User: The target is pyrrolidone-carboxylate peptidase: MRVVLTGFEPFGGDGTNPSWDAVRLVAEQYAAAGSPGGYELVVAELPCEFGRSLDVLRELVGTHAPDVVVCVGQAGGRTGVTPERVAVNLDDARIPDNAGDQPIDVPVVEGGPTAYFGTLPVKACVEALHEADIPASVSHTAGTFVCNHVFYGLMHLAATEFPQLRGGFVHVPYAPGQGHEDAPSLPVETTARALSLIIHTTVTRTTDLHTTAGALH

The starting minibinder is: GEIELTEEEEEEIRGLIRILVKAGMIGPKQLEEMKEEYKKVEEEAGEDPDDLFSAATLKAMVEAAEYELQ

In silico complex, binder last:
């Protein structure tokens, strides 16, 4: 079982991105604990750029052949960790990306389906987060910026090239001290714990499906 | 057990579908494809809460698209 976990580089004038900070912390804690949970963990930082973000993601998926991909991004203003339900085939950027591109009303994949559901067990993930006293909910609004672009592209890769790959996107709040003091925030350590629980929940349910399909209720 | 979306979740879905219709990503052809996908998801859903929730989400997407395209 191999898991790829990604975060994003800083964007929009910020000096940090809590998605990458949390992902790095998950990797550090995973290594320090002796690689627990019966899976291999690979982490990567994606560029906050339309197109190039998916080129990097495709290379990660091709190189590592993961069973699970969890992409993580920042959603300013949210109070909790929000696994995303649906990716849409639309780039519609309110600001330029880090390369200066700003697509307006352009499909992520020309000719692709209108939408994909993620294949993470989002309800089970939110329940696990609530049991750990972490604020969380399922989101149906991944936006139309680079985060949704990556989410849609991931699910398109799964649908067209990697049929056994399960994947999805998780939005996380600002971190304290990030320069958004008037907005809700979550400590990076709490976000990292949430991501570890999401991975654990996903791996456990994926393993159960492979070993118990058609045999149990 | 039946899975129902909250009012907030339904509003998120309606807003999403409106954006997609306005952008030209959903027309009559896409609506028919969404209906076919809903039928498949509903038929294949067992008792797994995540599968049932996906079916409920897709149903709400179809209903919103029908409204926007009428």
């Amino acid at each position: 079982m191999r898991v790829v976990l990604t975060g994003f580089e800083p964007f929009g004038g910020d000096g940090t991105n809590p998605s990458w900070d949390a992902v790095r912390l998950v990797a550090e804690q995973y290594a320090a604990a002796g690689s627990p949970g019966g899976y291999e963990l690979v982490v990567a930082e994606l560029p906050c750029e339309f197109g190039r973000s998916l080129d990097v993601l495709r290379e990660l998926v091709g190189t590592h052949a993961p069973d699970v991909v969890v992409c993580v991004g920042q959603a300013g203003g949210r109070t909790g960790v929000t696994p995303e339900r649906v990716a849409v085939n639309l780039d519609d950027a309110r600001i330029p990306d880090n390369a200066g591109d700003q697509p307006i009303d352009v499909p992520v994949v020309e000719g692709g389906p209108t939408a994909y559901f993620g294949t993470l067990p989002v309800k089970a993930c939110v329940e696990a987060l609530h049991e750990a006293d972490i604020p969380a909910s399922v989101s149906h609004t991944a936006g139309t910026f680079v985060c949704n672009h990556v989410f849609y592209g991931l699910m398109h890769l799964a649908a067209t090239e990697f049929p056994q790959l399960r994947g999805g996107f998780v939005h996380v709040p600002y971190a304290p001290g990030q320069g958004h003091e008037d907005a809700p925030s979550l400590p990076v350590e709490t976000t990292a714990r949430a991501l570890s629980l999401i991975i654990h929940t996903t791996v456990t349910r994926t393993t159960d499906l492979h070993t118990t399909a058609g045999a149990l209720h | 057990g039946e899975i129902e979306l909250t009012e907030e979740e339904e509003e998120e879905i309606r807003g999403l579908i409106r954006i997609l219709v306005k952008a030209g990503m959903i027309g009559p052809k896409q609506l028919e494809e969404m209906k076919e996908e809903y039928k498949k998801v509903e038929e294949e859903a067992g008792e797994d809460p995540d599968d049932l929730f996906s079916a409920a989400t897709l149903k709400a997407m179809v209903e919103a698209a029908e409204y926007e395209l009428q």

All structures here, and every gain, loss or lack of change, are computed rather than measured. What does the binder mutation pair A23L/L58E do?

Expert: Predicted binding is far weaker. Binder A23 and L58 originally touch target L90 and F117, and the variant has no reliable placement. A charge beside F117's ring may be costly, though either mutation could be responsible.

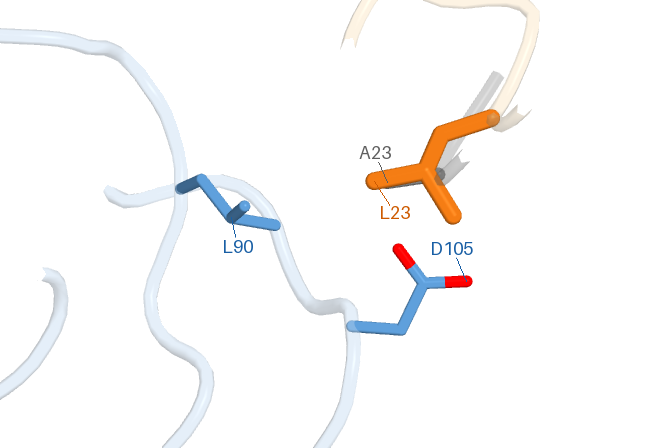
A23L near target L90 and D105, with the old side chain gray, the new one orange and target residues blue. Here and below, any dashes link polar atoms that lie close in one sampled model; the text goes by what most predictions agree on, which may be fewer bonds.

User: What about S54V?

Expert: The modelled interaction gets stronger, making this the baseline. Valine keeps serine's contact with target F117 and also reaches R85, suggesting that a nonpolar side chain fits this patch better.

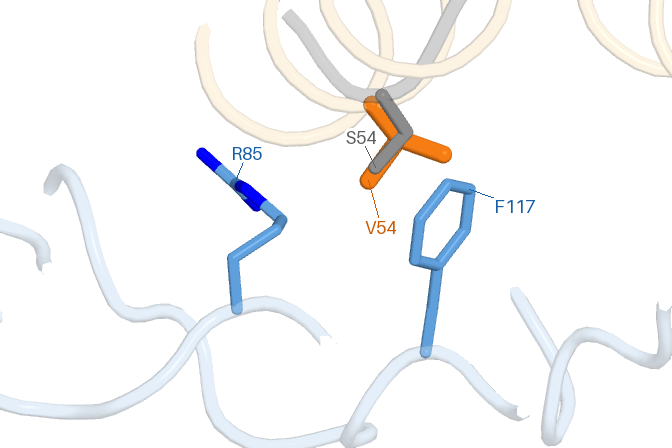
S54V beside target R85 and F117.

User: And E9Y/L16Y?

Expert: It is predicted to bind much worse. Binder E9 normally meets target H140, and L16 meets V88. No dependable pose emerges, perhaps because the rings crowd this face of the first helix.

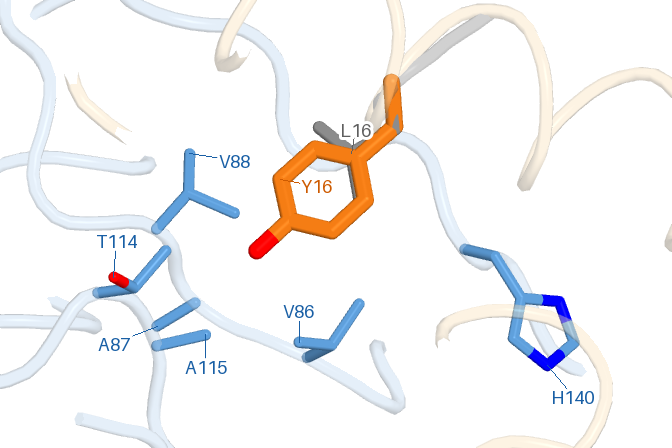
L16Y overlaid on the earlier pose, near target V86, V88 and H140.

User: How does M25R fare?

Expert: Predicted binding is about the same, so the baseline stays. This loop residue trades packing against target N89 for a salt bridge to D105, keeping its backbone hydrogen bond to T114. The changes may offset each other.

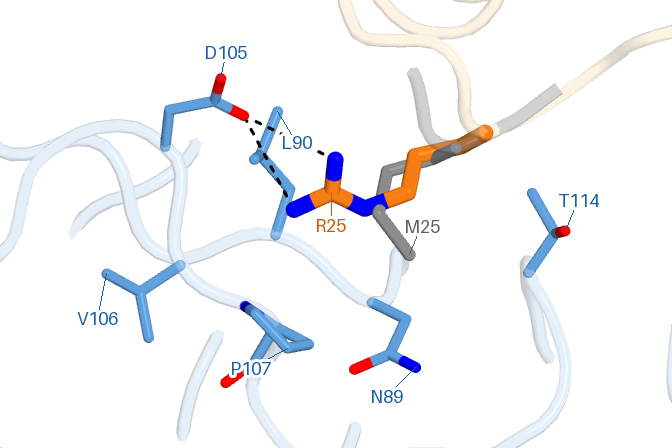
M25R among target N89, D105 and T114.

User: What happens with M34W/D50M?

Expert: It comes out behind in the prediction. Binder W34 adds contact with target T114, but M50 loses aspartate's salt bridge to R205 and hydrogen bonds to the V122 and K123 backbone. Those polar losses plausibly outweigh the added packing.

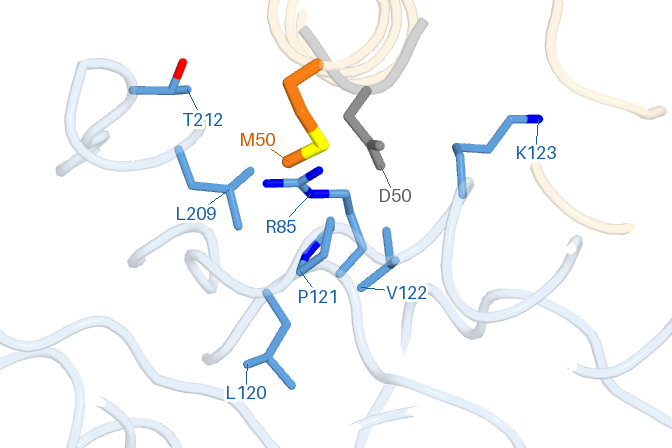
D50M beside target P121, V122 and K123.

User: And the step P49E/V54L?

Expert: It is predicted to bind more tightly and becomes the baseline. Binder L54 retains target F117 and may cover its ring better. Position 49, previously without a steady contact, now sits near the like-charged target E127, so the contacts do not clearly explain the gain.

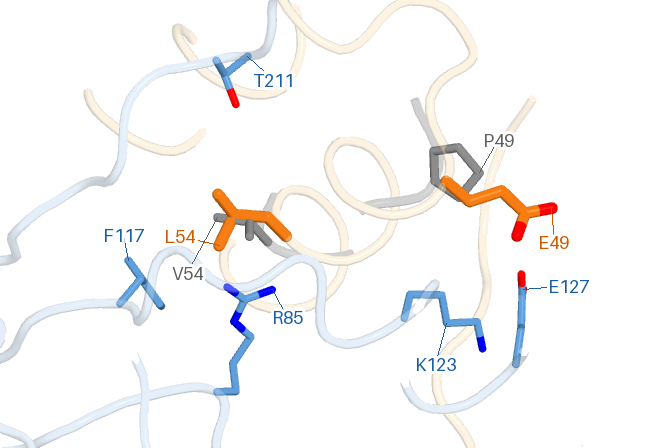
V54L and P49E with target F117, K123 and E127.

User: What does D48N/L54D/T57D do?

Expert: The modelled interaction gets far weaker, with no trustworthy pose. Binder D48 had paired with target R205, L54 had touched F117, and T57 had touched R85. Removing a paired charge while placing carboxylates around an aromatic patch could explain it.

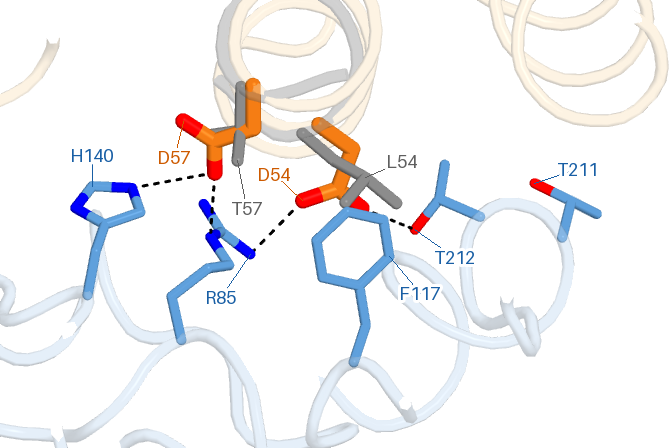
T57D and L54D near target R85 and F117.

User: How about E12K/L16F/D51N?

Expert: This falls far behind in the prediction and cannot be placed reliably. In the baseline, binder E12 hydrogen-bonds to target H140, L16 rests against V86 and V88, and D51 grazes T211. Charge reversal or added bulk may disrupt the first helix's fit.

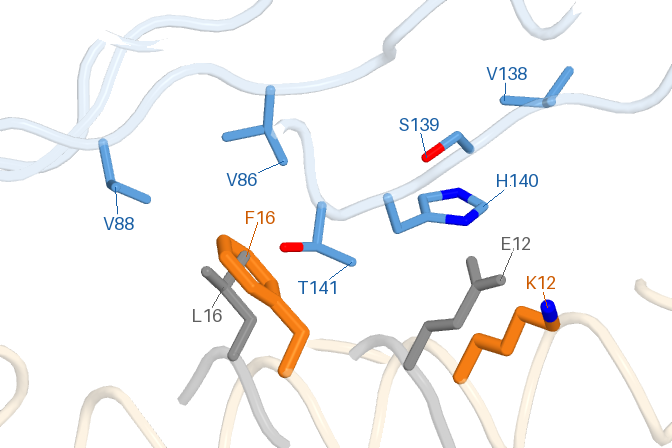
L16F and E12K near target V86, V88 and H140.

User: And E12Q/L20Y/E33L?

Expert: Predicted binding is much weaker, and the pose is uncertain. The mutations alter binder E12, bonded to target H140, along with L20 against V88 and T114, and E33 against H217. Their effects cannot be separated.

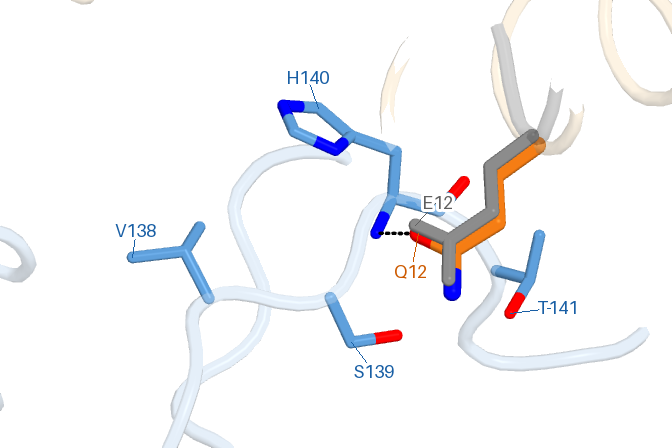
E12Q beside target H140 and T141.

User: What about D51N alone?

Expert: The prediction is essentially level, and the baseline stands. Where aspartate brushes target T211, asparagine touches H210 and hydrogen-bonds to its backbone. This suggests that the earlier E12K/L16F/D51N loss comes mainly from the other two mutations.

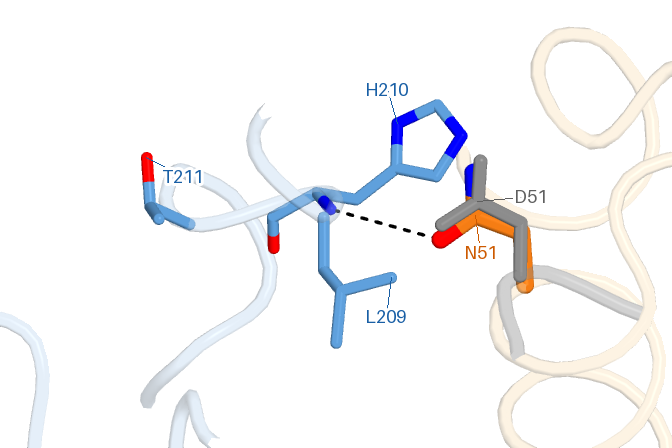
D51N near target H210 and T211.

User: What comes of E44K/D48M/D50N?

Expert: It is predicted to bind more weakly. Binder residue 44 moves from target T211 to H210, both salt bridges to R205 vanish, and N50 keeps the hydrogen bond to the K123 backbone but loses those to V122 and A124. Negative charge seems useful here.

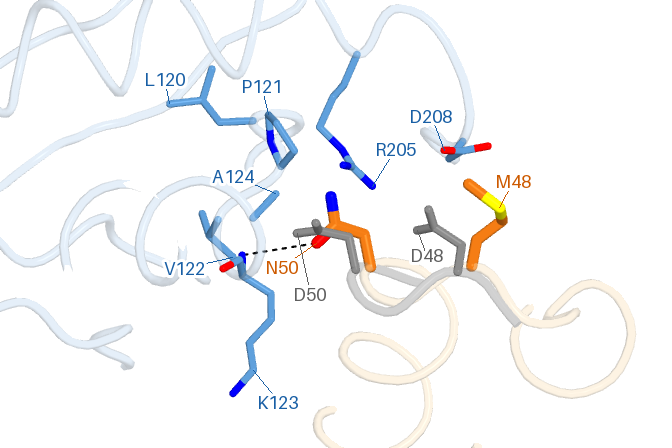
D50N and D48M with target K123, R205 and D208.

User: And E44S/D51Q?

Expert: Predicted binding hardly changes, so neither is carried forward. Both binder positions let go of target T211 without finding steady partners, suggesting that those contacts matter little.

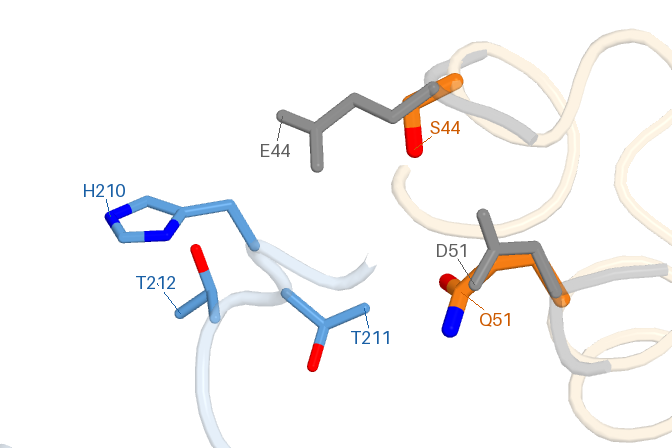
D51Q and E44S near target H210, T211 and T212.

User: How does K40L/F53W/T57N do?

Expert: It is predicted to bind far worse, without a settled pose. In the baseline, binder K40 hydrogen-bonds to target T212, F53 nestles among V122, K123 and V138, and T57 meets R85. Tryptophan may be too large, but this step does not isolate it.

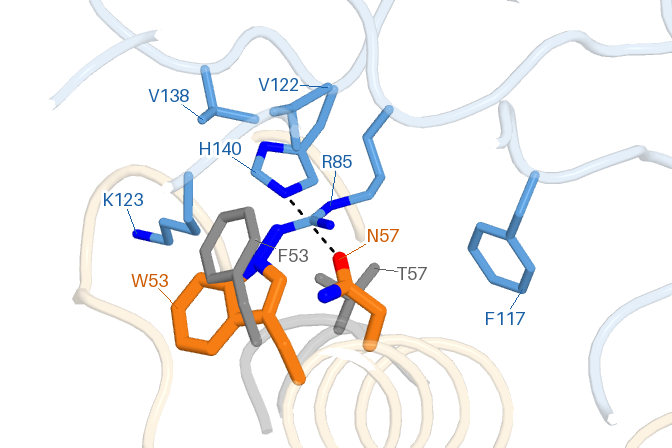
F53W and T57N among target R85, V122, K123 and V138.

User: What about L20P?

Expert: The modelled interaction gets much weaker. Leucine's contacts with target V88 and T114 disappear, the binder shifts, and its M25 loses the backbone hydrogen bond to T114. Proline lacks an amide hydrogen and probably distorts the first helix as well as removing packing.

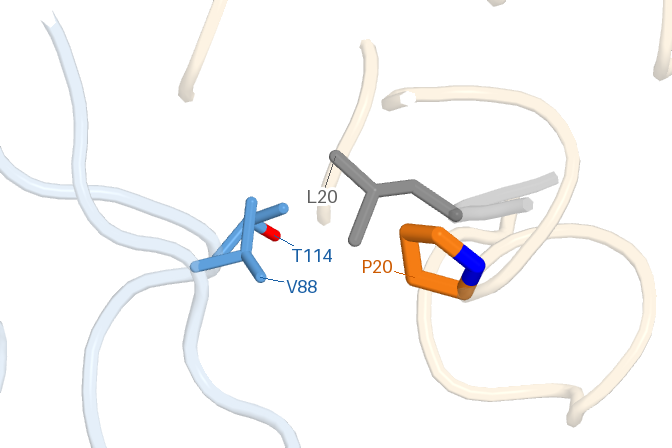
L20P beside target V88 and T114.

User: And M25R/I26L/L58A?

Expert: It comes out ahead in the prediction and becomes the baseline. Binder R25 lies against target L90 and P107 instead of N89 and T114, preserving the backbone bond to T114. Binder L26 still only grazes T114, and the smaller A58 still reaches F117. M25R alone was neutral on an earlier baseline, so the gain may depend on the other mutations or the combination.

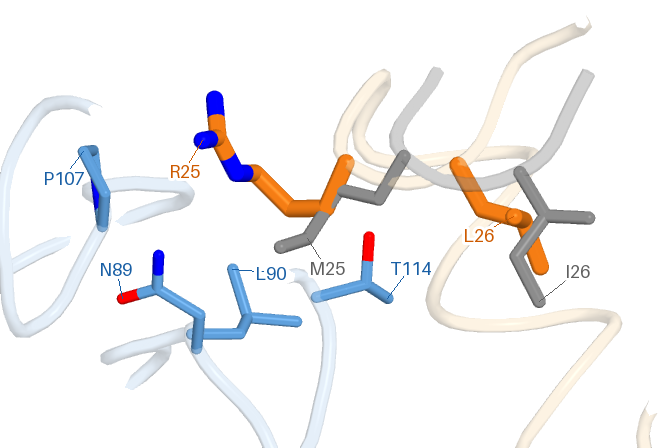
M25R and I26L near target L90, P107 and T114.

User: What does R25K/T57L do?

Expert: Predicted binding is far weaker. Binder K25 keeps target L90 but loses P107 and the backbone bond to T114, while L57 adds H140 to its R85 and F117 contacts. A loosened loop or crowding at 57 could be responsible.

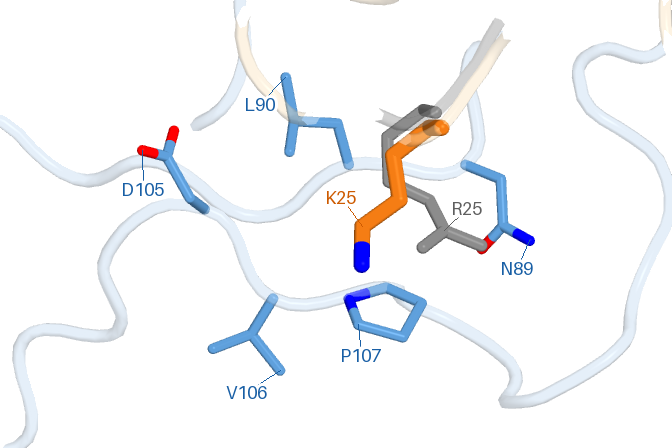
R25K beside target L90, D105 and P107.

User: How about I19V/A23R/L54H?

Expert: It is predicted to bind worse. Binder residue 19 still skims target L90, while R23 keeps L90 and adds D105 contact and a salt bridge to D92. Binder H54 remains against F117, where its greater polarity may cost more than the new contacts provide.

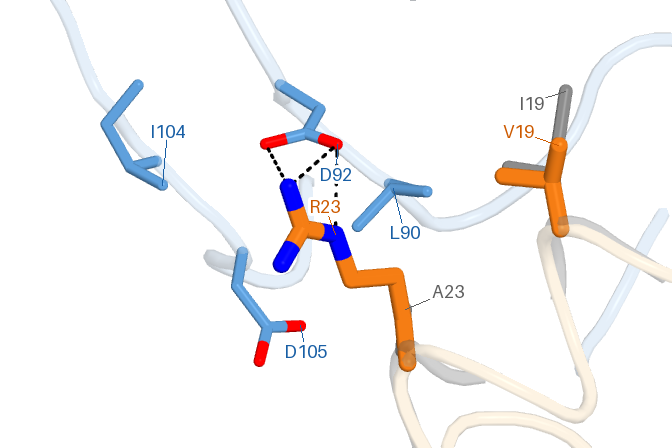
A23R and I19V near target L90, D92 and D105.

User: And L26H/L54Y?

Expert: That lands far behind in the prediction. Binder residue 26 stays marginal at target T114. Tyrosine keeps F117, adds R85 and hydrogen-bonds to the G118 and L120 backbone, yet binder E12, L16 and R25 lose links to T141, V86 and T114, respectively. The larger ring may pry other regions loose.

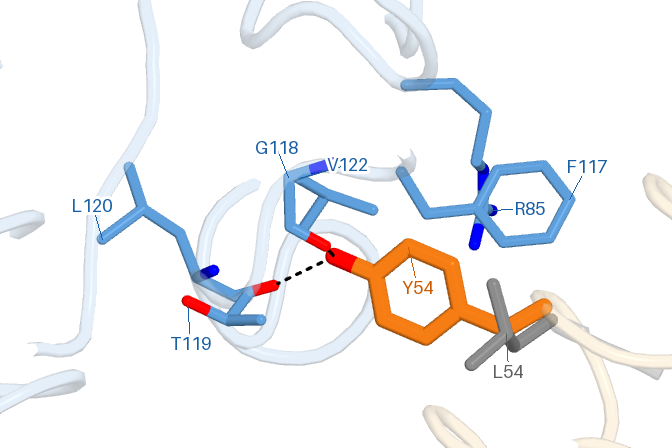
L54Y among target R85, F117, G118 and L120.

User: Which design is best overall?

Expert: The one carrying M25R/I26L/P49E/S54L/L58A, predicted to bind far more tightly than the start: GEIELTEEEEEEIRGLIRILVKAGRLGPKQLEEMKEEYKKVEEEAGEDEDDLFLAATAKAMVEAAEYELQ

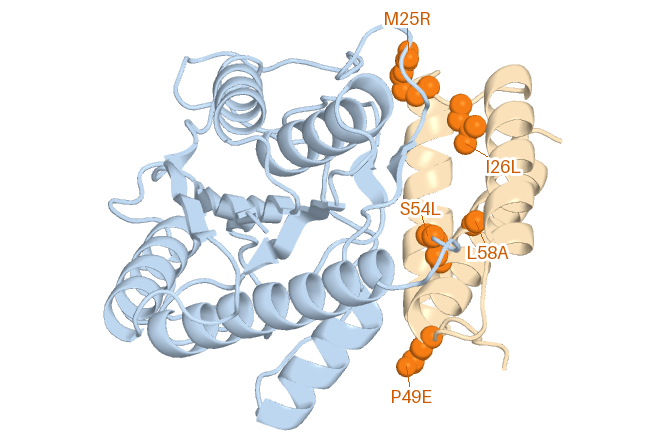
The final complex, with the target pale blue, the binder pale orange and side chains that differ from the start as orange spheres.

User: What does this target want from a binder?

Expert: The predictions favor modest, mostly nonpolar side chains around target F117, supplied by binder L54, T57, A58 and M61, with F53 nearby against V122 and V138. The clearest evidence is for an aliphatic residue at 54. On the first helix, they favor keeping L16 and L20 against target V88.

The favored polar contacts are binder E12 with target H140, D48 with R205, D50 with the backbone from V122 to A124, and residue 25's backbone with T114. Binder positions 44 and 51 appear tolerant.

The predictions argue against proline at 20. Less certainly, because the mutations come in groups, they disfavor aromatics at 16, 20 or 54, acids around target F117, and losing the aspartates at 48 and 50. Extra salt bridges or hydrogen bonds alone do not ensure stronger predicted binding.